User: A phenylalanine in a helical stretch, with a tryptophan and leucines in neighbouring strands, marks this site on the GreA/GreB C-terminal domain-containing protein from Cupriavidus. The binder is an antibody Fv.

Target: MRNTVFLTAAEAARLRELAVSTRTAPELRRSLHAVLDRAEIRPAQALPAAVVRLHAPFLCIEVRHREHFHWRIVYPEQADFGRGWLSVLSPAGVALLGTPVGCPVRLPVEGDGQALELLVEEVLPG

Starting design: VH: EVQLVESGGGLVQPGGSLRLSCAASGFSVSSYAIHWVRQAPGKGLEWVAGIFLLFDATYYADSVKGRFTISADTSKNTAYLQMNSLRAEDTAVYYCAREPGLLGSGEAYWGQGTLVTVSS VL: DIQMTQSPSSLSASVGDRVTITCRASQDIREYLAWYQQKPGKAPKLLISWASSLASGVPSRFSGSGSGTDFTLTISSLQPEDFATYYCQQSRDYPTTFGQGTKVEIK

Predicted structure:
């Protein structure tokens, strides 16, 4: 199921700029276009509170090992995995963006069908 | 069959540079964390650097930060460790590894190692 | 950083002996602990992940236990091929860290 990605006009413009940049790897450019294809533009005050959005912190739990993660999705130049700031260009960032609270996300990792399963528990106000 | 093969080690003078390669087969470097771990002669294991392309993340031990750069080329399914400003204490066998960690299946894979000697 | 302390640093044992190696973390690492075996001139080999999960192809005489800060590797009946150095490793936090190693020697 592909979730709608809610963006402000400024955010969408920034992502379009990244999508045409020669510095963006071809596979990540393809992922950015897939994100933009899902995008719905709204003013900032009309963004839904309970879905993963750019720059909004969110809490999720890894289901198998019950590890808690406190993350946010950011532009690539802001990325810092140690702080929990995931690049929107990363495969994980693309998969998490737009996920509603209460919904699982499966990230491909090692082991035949042993995907990392995350459950989004909460999206925090920025 | 999962396999990791290191190359690029050798003898280098202090202040010099080397680039190590870790060629992977049987899995994609884009989906798994790859680490470099070194072992000085007669000493224990020391983690050096890691790359996890799934999160677009790299990380380094304090002892090498600013001097070493880990990277990967998905088209060659290969990770690299660029080592600059080498010091005598960087002398070690360097292994690349896919570790079991939180994101793994309980399996780990290591290459055979490549020797780096930093000596006048 | 999380420090990992192994005990003992070395031990001598005979074939058939029960061998126990311990590893202590300086902070709670839950079950994020692995055990490796290394023979001279060879790469480390994974024995145990998640504190107690036996890796594929590892003989059942190896077992791991523990959680939090205190962990144990047990070899129930030592075999000739088990003379090696053993390392624990935590993967809870970066930098990931290893214990200093335990050398198991033939008596």
């Amino acid at each position: 199921m592909r979730n709608t990605v809610f963006l402000t006009a400024a955010e969408a413009a920034r992502l379009r700029e990244l999508a045409v940049s020669t510095r963006t790897a071809p596979e990540l450019r393809r992922s950015l276009h897939a994100v933009l294809d899902r995008a719905e533009i709204r003013p900032a005050q009309a963004l839904p509170a309970a879905v993963v959005r750019l720059h909004a912190p969110f809490l999720c739990i890894e289901v198998r090992h019950r590890e808690h993660f406190h993350w946010r999705i950011v532009y690539p130049e802001q990325a810092d995995f140690g702080r929990g700031w995931l690049s929107v260009l990363s495969p994980a960032g693309v998969a998490l963006l737009g996920t509603p609270v209460g919904c699982p996300v499966r990230l491909p990792v090692e082991g035949d069908g042993q995907a990392l399963e995350l459950l989004v528990e909460e999206v925090l106000p920025g | 069959e999962v396999q990791l093969v290191e190359s690029g080690g050798g003898l280098v003078q202090p202040g010099g540079s080397l680039r190590l390669s870790c060629a992977a087969s049987g899995f994609s470097v884009s989906s798994y964390a790859i680490h470099w771990v070194r072992q000085a002669p007669g000493k224990g294991l020391e983690w050096v650097a890691g790359i996890f392309l799934l999160f677009d993340a790299t990380y380094y031990a304090d002892s090498v930060k600013g001097r070493f750069t880990i990277s990967a080329d998905t088209s060659k399914n290969t990770a690299y460790l660029q080592m600059n400003s080498l010091r005598a204490e960087d002398t070690a066998v360097y292994y690349c590894a896919r570790e079991p960690g939180l994101l793994g299946s309980g399996e780990a894979y290591w290459g055979q190692g490549t020797l780096v000697t930093v000596s006048s | 950083d999380i420090q990992m302390t192994q005990s003992p640093s070395s031990l001598s044992a005979s074939v058939g002996d029960r061998v126990t190696i311990t590893c202590r973390a300086s902070q709670d690492i839950r079950e994020y602990l692995a055990w490796y075996q290394q023979k001279p001139g060879k790469a480390p080999k994974l024995l145990i992940s998640w504190a107690s999960s036996l890796a594929s192809g590892v003989p059942s005489r190896f077992s791991g236990s523990g959680s939090g800060t205190d962990f144990t590797l047990t070899i129930s009946s030592l075999q000739p091929e088990d003379f090696a150095t053993y390392y624990c490793q935590q993967s809870r936090d970066y930098p990931t860290t290893f214990g200093q190693g335990t050398k198991v020697e033939i008596k």

How should I read the structures and outcomes?

Expert: All are computed, so experiments might show different effects on binding. H: and L: mark the binder's heavy and light chains, each numbered sequentially, and unprefixed residues are the target's.

User: The first mutant is H:Y59S/H:R98K/L:R30T. H:Tyr59 rests against Phe81, H:Arg98 has no stable contact, and L:Arg30 grazes Arg66 and Glu67. Good or bad for binding?

Expert: Bad, by a large predicted margin, so the starting design stays. The mutant cannot be placed reliably. Losing the ring beside Phe81 may hurt, but the replacements cannot be separated.

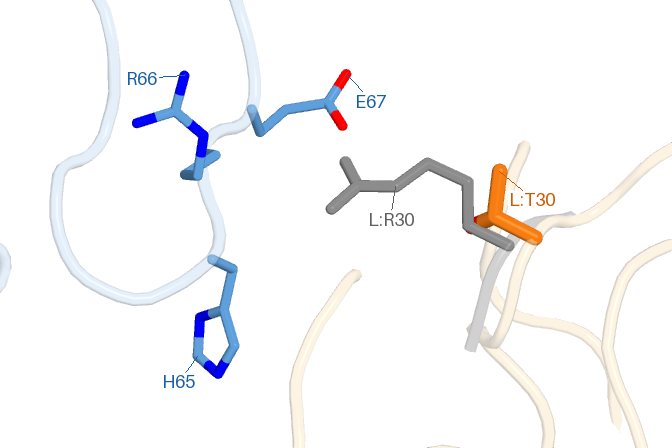
L:R30T overlaid on the earlier pose near His65, Arg66 and Glu67, with the old side chain gray, the new one orange and target residues blue. The close-ups each come from a single predicted structure, whose polar contacts are dashed; some don't hold up in repeat predictions, and the text doesn't count them.

User: L:Glu31, in CDR-L1, has no lasting target contact. Should L:E31N be considered a gain-of-binding variant?

Expert: Yes, it gains predicted binding and becomes the best design so far. The asparagine makes no lasting contact either, but H:Ser28 now meets Glu110 and L:Tyr94 meets Phe81. Removing a negative charge from the loop facing Glu67 may ease repulsion.

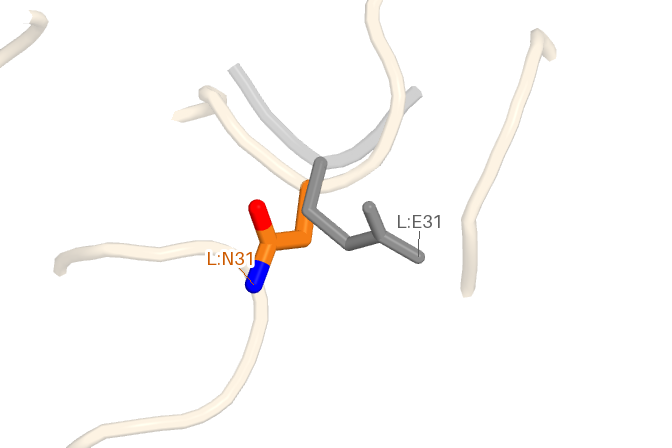
L:E31N, with the old binder overlaid on the new pose and no target residue near enough to draw.

User: In the best design so far, H:Tyr32 touches Val109 and hydrogen-bonds to Asp112. H:Leu54 touches Leu107 and Pro108, with a backbone hydrogen bond to Ala92, and H:Leu103 contacts Glu62, Phe69 and Leu116. Does binding get worse or better with H:Y32F/H:L54V/H:L103V?

Expert: Much worse, most likely, and the mutant is dropped. H:Phe32, lacking the hydroxyl, disengages. H:Val54 keeps the backbone bond but trades Leu107 for Val109, and H:Val103 loses Phe69. Elsewhere, the H:Ser31 bond to Glu110 and the H:Arg98 salt bridge to Asp112 disappear. The valines may be too short for these hydrophobic surfaces.

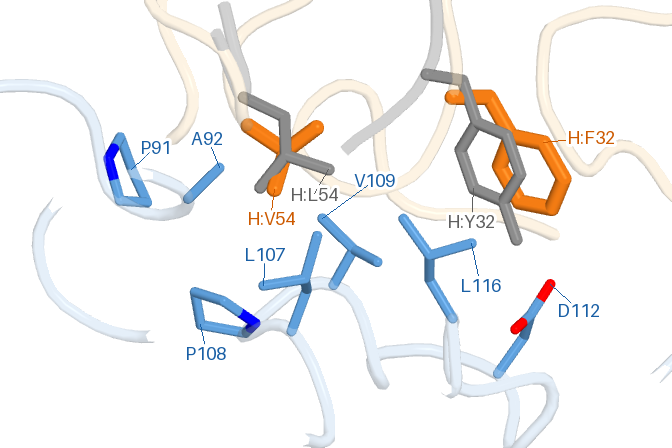
H:L54V and H:Y32F among Ala92, Leu107, Pro108, Val109 and Asp112.

User: H:Ser28 touches Glu110, H:Leu54 lies by Ala92, Leu107 and Pro108, and H:Phe55 nestles among Trp71, Phe81, Leu86 and Ala92. Is H:S28K/H:L54D/H:F55I enhancing, neutral or detrimental?

Expert: Strongly detrimental to predicted affinity, so it is discarded. No dependable pose emerges. A carboxylate against nonpolar residues and a missing aromatic ring are both plausible causes.

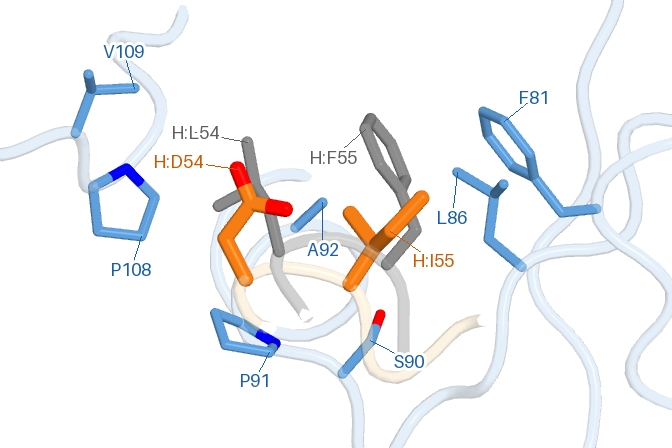
H:F55I and H:L54D overlaid on the earlier pose near Phe81, Leu86, Ala92 and Pro108.

User: H:Leu54 has those same partners, H:Tyr59 only skims Phe81, and H:Leu102 leans on Phe69. Does H:L54F/H:Y59K/H:L102Q leave affinity intact?

Expert: No, predicted affinity drops steeply, and none is kept. The binding geometry is uncertain. I suspect crowding at H:54 or polar groups beside the target's aromatic rings.

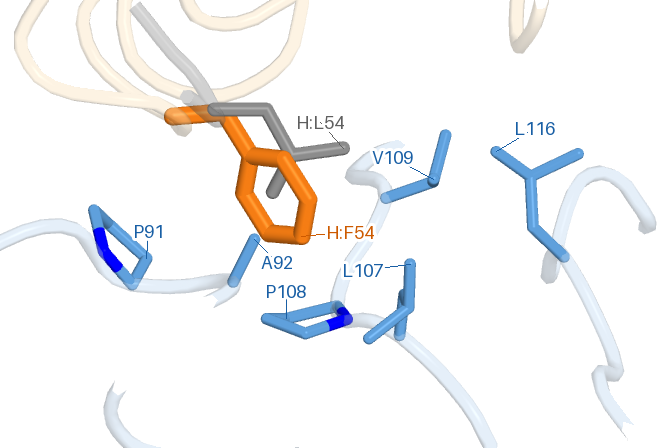
H:L54F near Pro91, Ala92, Leu107 and Pro108.

User: H:Ala57, in CDR-H2, sits against Phe81. Is H:A57L a gain-of-affinity substitution?

Expert: No, it greatly reduces predicted affinity, so alanine stays. Leucine still touches Phe81, but the binder shifts position. There is probably room for only a small side chain, even beside such a hydrophobic partner.

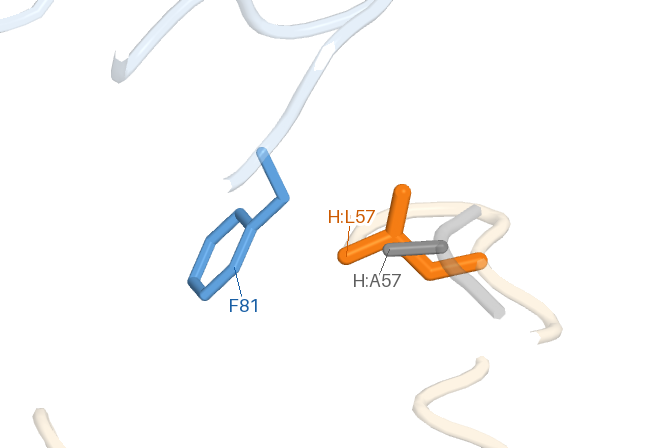
H:A57L beside Phe81.

User: H:Leu103 contacts Glu62, Phe69 and Leu116, H:Gly104 brushes His65, and L:Tyr32 touches and hydrogen-bonds to Glu67. Good or bad for binding: H:L103I/H:G104R/L:Y32K?

Expert: Good, in the prediction, and this becomes the best design so far. H:Ile103 reaches Phe69, Trp71, Phe81 and Leu116. H:Arg104 lies along Leu116 and hydrogen-bonds to the Gln114 backbone, while L:Lys32 forms a salt bridge with Glu67. Closer hydrophobic fit and charge pairing may together outweigh the loss of H:Ser31's bond to Glu110 and of the links from H:Tyr32 and H:Arg98 to Asp112.

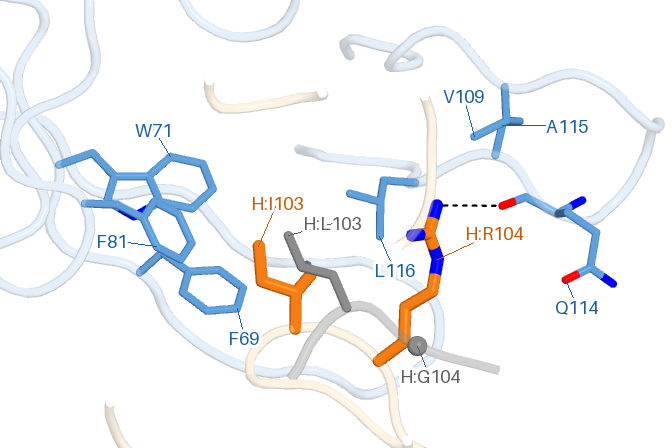
H:L103I and H:G104R with Phe69, Trp71, Phe81, Gln114 and Leu116.

User: Neither L:Ser53 in CDR-L2 nor L:Thr96 in CDR-L3 holds a target contact. Should L:S53N/L:T96L be considered a gain-of-binding variant?

Expert: Yes, it gains predicted binding, and both carry forward into the best design so far. Neither new residue engages the target. H:Arg104 picks up His65, L:Tyr94 moves from Phe81 to Gly82, and H:Leu54 leaves Pro108. These contacts do not clearly explain the gain.

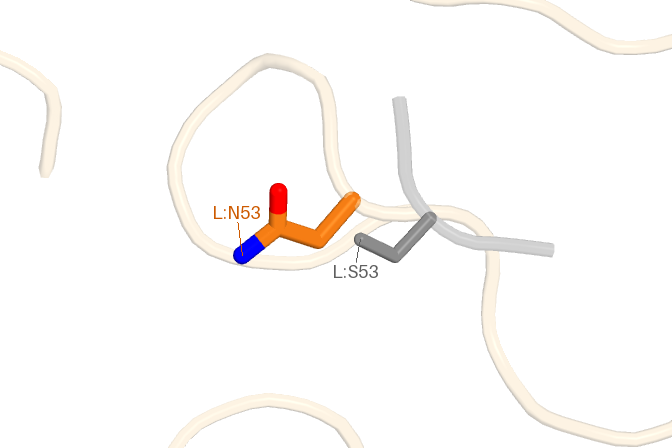
L:S53N, with no target residue near enough to draw.

User: H:Tyr32 now touches Val109 and hydrogen-bonds to the Gln114 backbone. H:Phe52 rests on Phe81, and H:Leu102 grazes Phe69 and Phe81. Does binding get worse or better with H:Y32Q/H:F52L/H:L102I?

Expert: Worse, most likely, so it is set aside. H:Gln32 bonds to Asp112 in place of the tyrosine's partners, H:Leu52 keeps Phe81, and H:Ile102 only skims Glu67 and Phe69. L:Tyr94 loses Gly82. The two aromatic rings may cover the target better than their replacements.

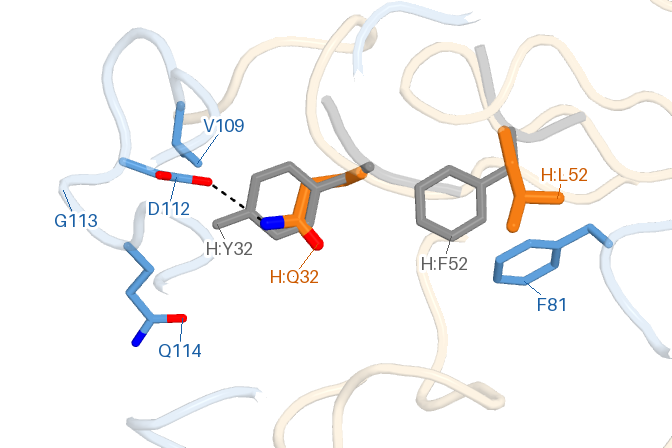
H:Y32Q and H:F52L with Phe81, Val109, Asp112 and Gln114.

User: H:Ile103 sits against Phe69, Trp71 and Leu116, and L:Arg30 now forms a salt bridge with Glu67. How would you classify H:I103V/L:R30I: enhancing, neutral or detrimental?

Expert: Strongly detrimental, as modelled, and it is not kept. H:Val103 touches only Glu62, and L:Ile30 loses the bridge. H:Leu102 moves onto Phe69 and Leu116, but H:Tyr59 loses a bond to Asp80, H:Arg104 leaves Leu116 and L:Trp50 leaves His65. Shorter reach and lost charge could both contribute.

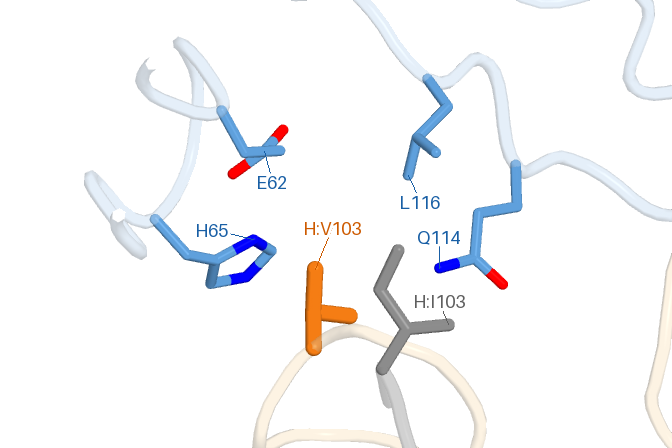
H:I103V, with the old binder overlaid on the new pose, near Glu62, His65, Gln114 and Leu116.

User: H:Arg104 lies against His65 and Leu116, and L:Asn31 just brushes Glu67. Does H:R104K/L:N31S leave affinity intact?

Expert: No, predicted affinity falls sharply, so both are dropped. H:Lys104 merely grazes Glu67, and L:Ser31 has no stable partner. H:Leu54 and H:Leu102 gain contacts, but H:Ile103 loses Phe69 and Trp71, and H:Ser31 loses Val109. Arginine's flat guanidinium group may position CDR-H3 in a way that charge alone cannot.

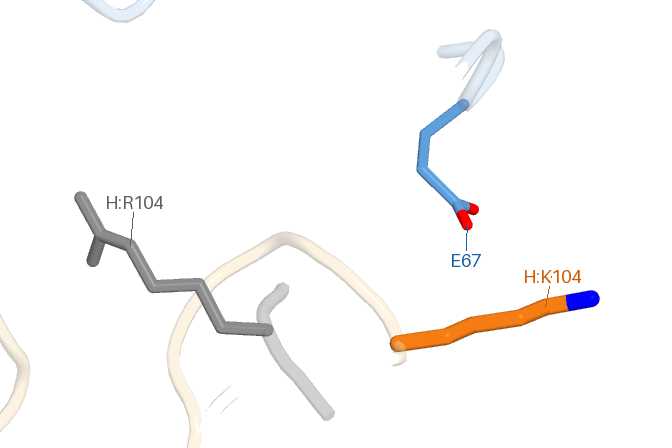
H:R104K near Glu67, with the old binder overlaid on the new pose.

User: H:Phe55 occupies the pocket formed by Trp71, Phe81, Leu86 and Ala92. Is H:F55L a gain-of-affinity substitution?

Expert: No, it greatly reduces predicted affinity, and phenylalanine stays. This replacement alone leaves no trustworthy pose. Leucine is hydrophobic too, so the pocket probably depends on the ring's size and flat shape.

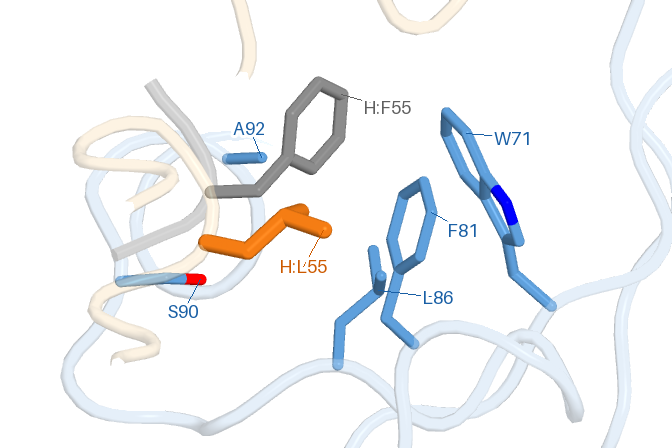
H:F55L with Trp71, Phe81, Leu86 and Ala92.

User: H:Leu54 touches Leu107 and bonds to the Ala92 backbone, H:Ile103 contacts Phe69, Trp71 and Leu116, and L:Lys32 pairs with Glu67. Good or bad for binding: H:L54Y/H:I103F/L:K32Y?

Expert: Bad, by a wide computed margin, so it is rejected. H:Tyr54 keeps its contacts and spreads over Pro91, Pro108 and Val109. H:Phe103 keeps its partners and adds a backbone bond to Glu110. However, L:Tyr32 offers Glu67 only a hydrogen bond, and H:Ser31, L:Trp50 and L:Tyr94 lose contacts. The extra bulk may disturb the overall fit, or the missing salt bridge may matter more.

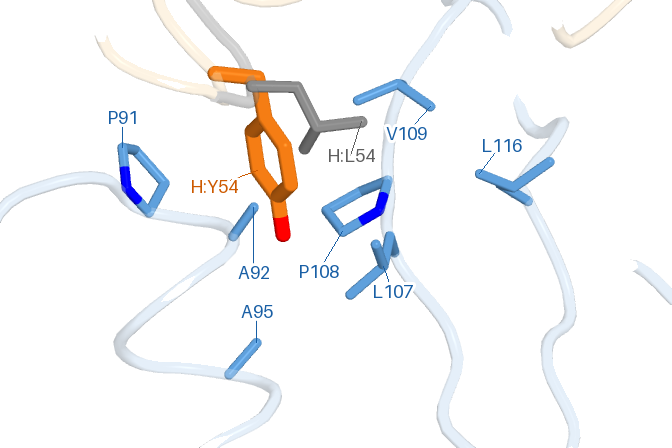
H:L54Y among Pro91, Ala92, Leu107, Pro108 and Val109.

User: H:Glu99 has no lasting contact, H:Ile103 meets Phe69, Trp71 and Leu116, and L:Asp93 skims Gly82. Should H:E99D/H:I103L/L:D93L be considered a gain-of-binding variant?

Expert: No, it loses much predicted binding and is discarded. H:Leu103 keeps the same partners, and neither H:Asp99 nor L:Leu93 engages the target. H:Ser31 even regains its bond to Glu110, and H:Leu54 settles against Ala92. The contacts do not explain this loss.

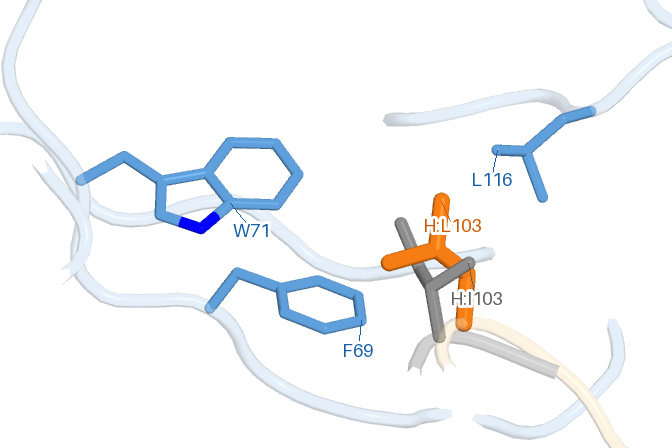
H:I103L with Phe69, Trp71 and Leu116.

User: H:Phe55 still sits among Trp71, Phe81, Leu86 and Ala92. Does binding get worse or better with H:F55Y?

Expert: Much worse, most likely, so phenylalanine remains. The mutant cannot be positioned with any certainty. The added hydroxyl probably lacks room or a polar partner, which fits a snug pocket that also suits leucine poorly.

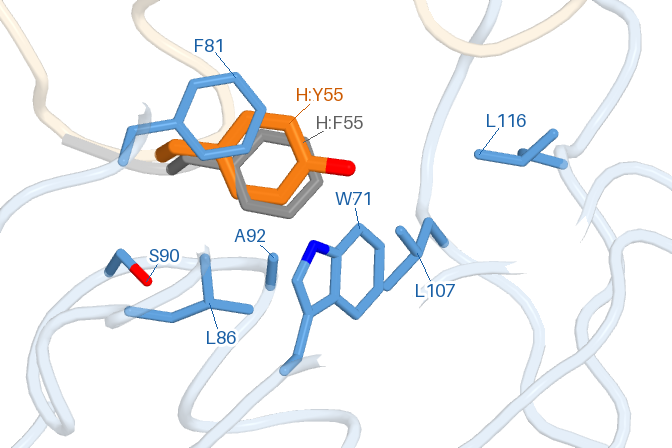
H:F55Y with Trp71, Phe81, Leu86, Ala92 and Leu107.

User: Which design is best overall?

Expert: The one carrying H:L103I/H:G104R/L:E31N/L:Y32K/L:S53N/L:T96L. It is predicted to bind far better than the start, with a confidently modelled interface.

Final design: VH: EVQLVESGGGLVQPGGSLRLSCAASGFSVSSYAIHWVRQAPGKGLEWVAGIFLLFDATYYADSVKGRFTISADTSKNTAYLQMNSLRAEDTAVYYCAREPGLIRSGEAYWGQGTLVTVSS VL: DIQMTQSPSSLSASVGDRVTITCRASQDIRNKLAWYQQKPGKAPKLLISWASNLASGVPSRFSGSGSGTDFTLTISSLQPEDFATYYCQQSRDYPLTFGQGTKVEIK

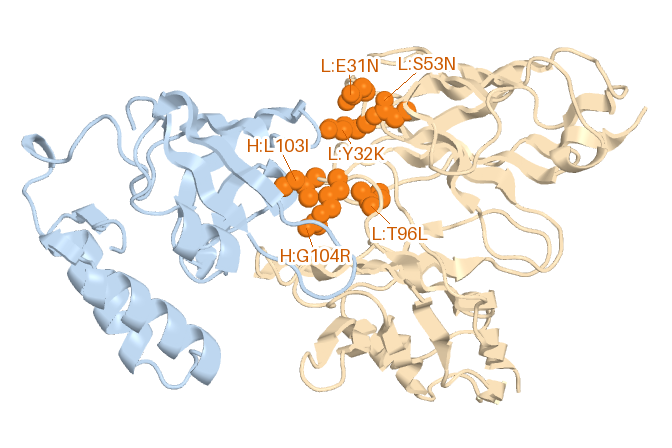
The whole final complex, with the target pale blue, the binder pale orange and side chains that differ from the start as orange spheres.

User: What does this target want from a binder?

Expert: The predictions favor a closely fitted hydrophobic core. Single replacements give the clearest evidence: phenylalanine at H:55 for the pocket of Trp71, Phe81, Leu86 and Ala92, small alanine at H:57 against Phe81, and neutral asparagine over glutamate at L:31.

The other preferences rest on combined replacements and are less certain. Isoleucine at H:103 covers Phe69, Trp71 and Leu116, with arginine at H:104 against His65 and Leu116. Leucine at H:54 meets Leu107 and bonds to the Ala92 backbone. Aromatic residues at H:32, H:52 and H:59 line Val109 and the region around Phe81, while positive charges at L:30 and L:32 pair with Glu67.

The predictions advise against leucine or tyrosine at H:55, bulk at H:57 and, more tentatively, shortening H:103 or removing the charges facing Glu67. At this site, even conservative replacements can cost predicted affinity, and extra contacts do not guarantee a gain.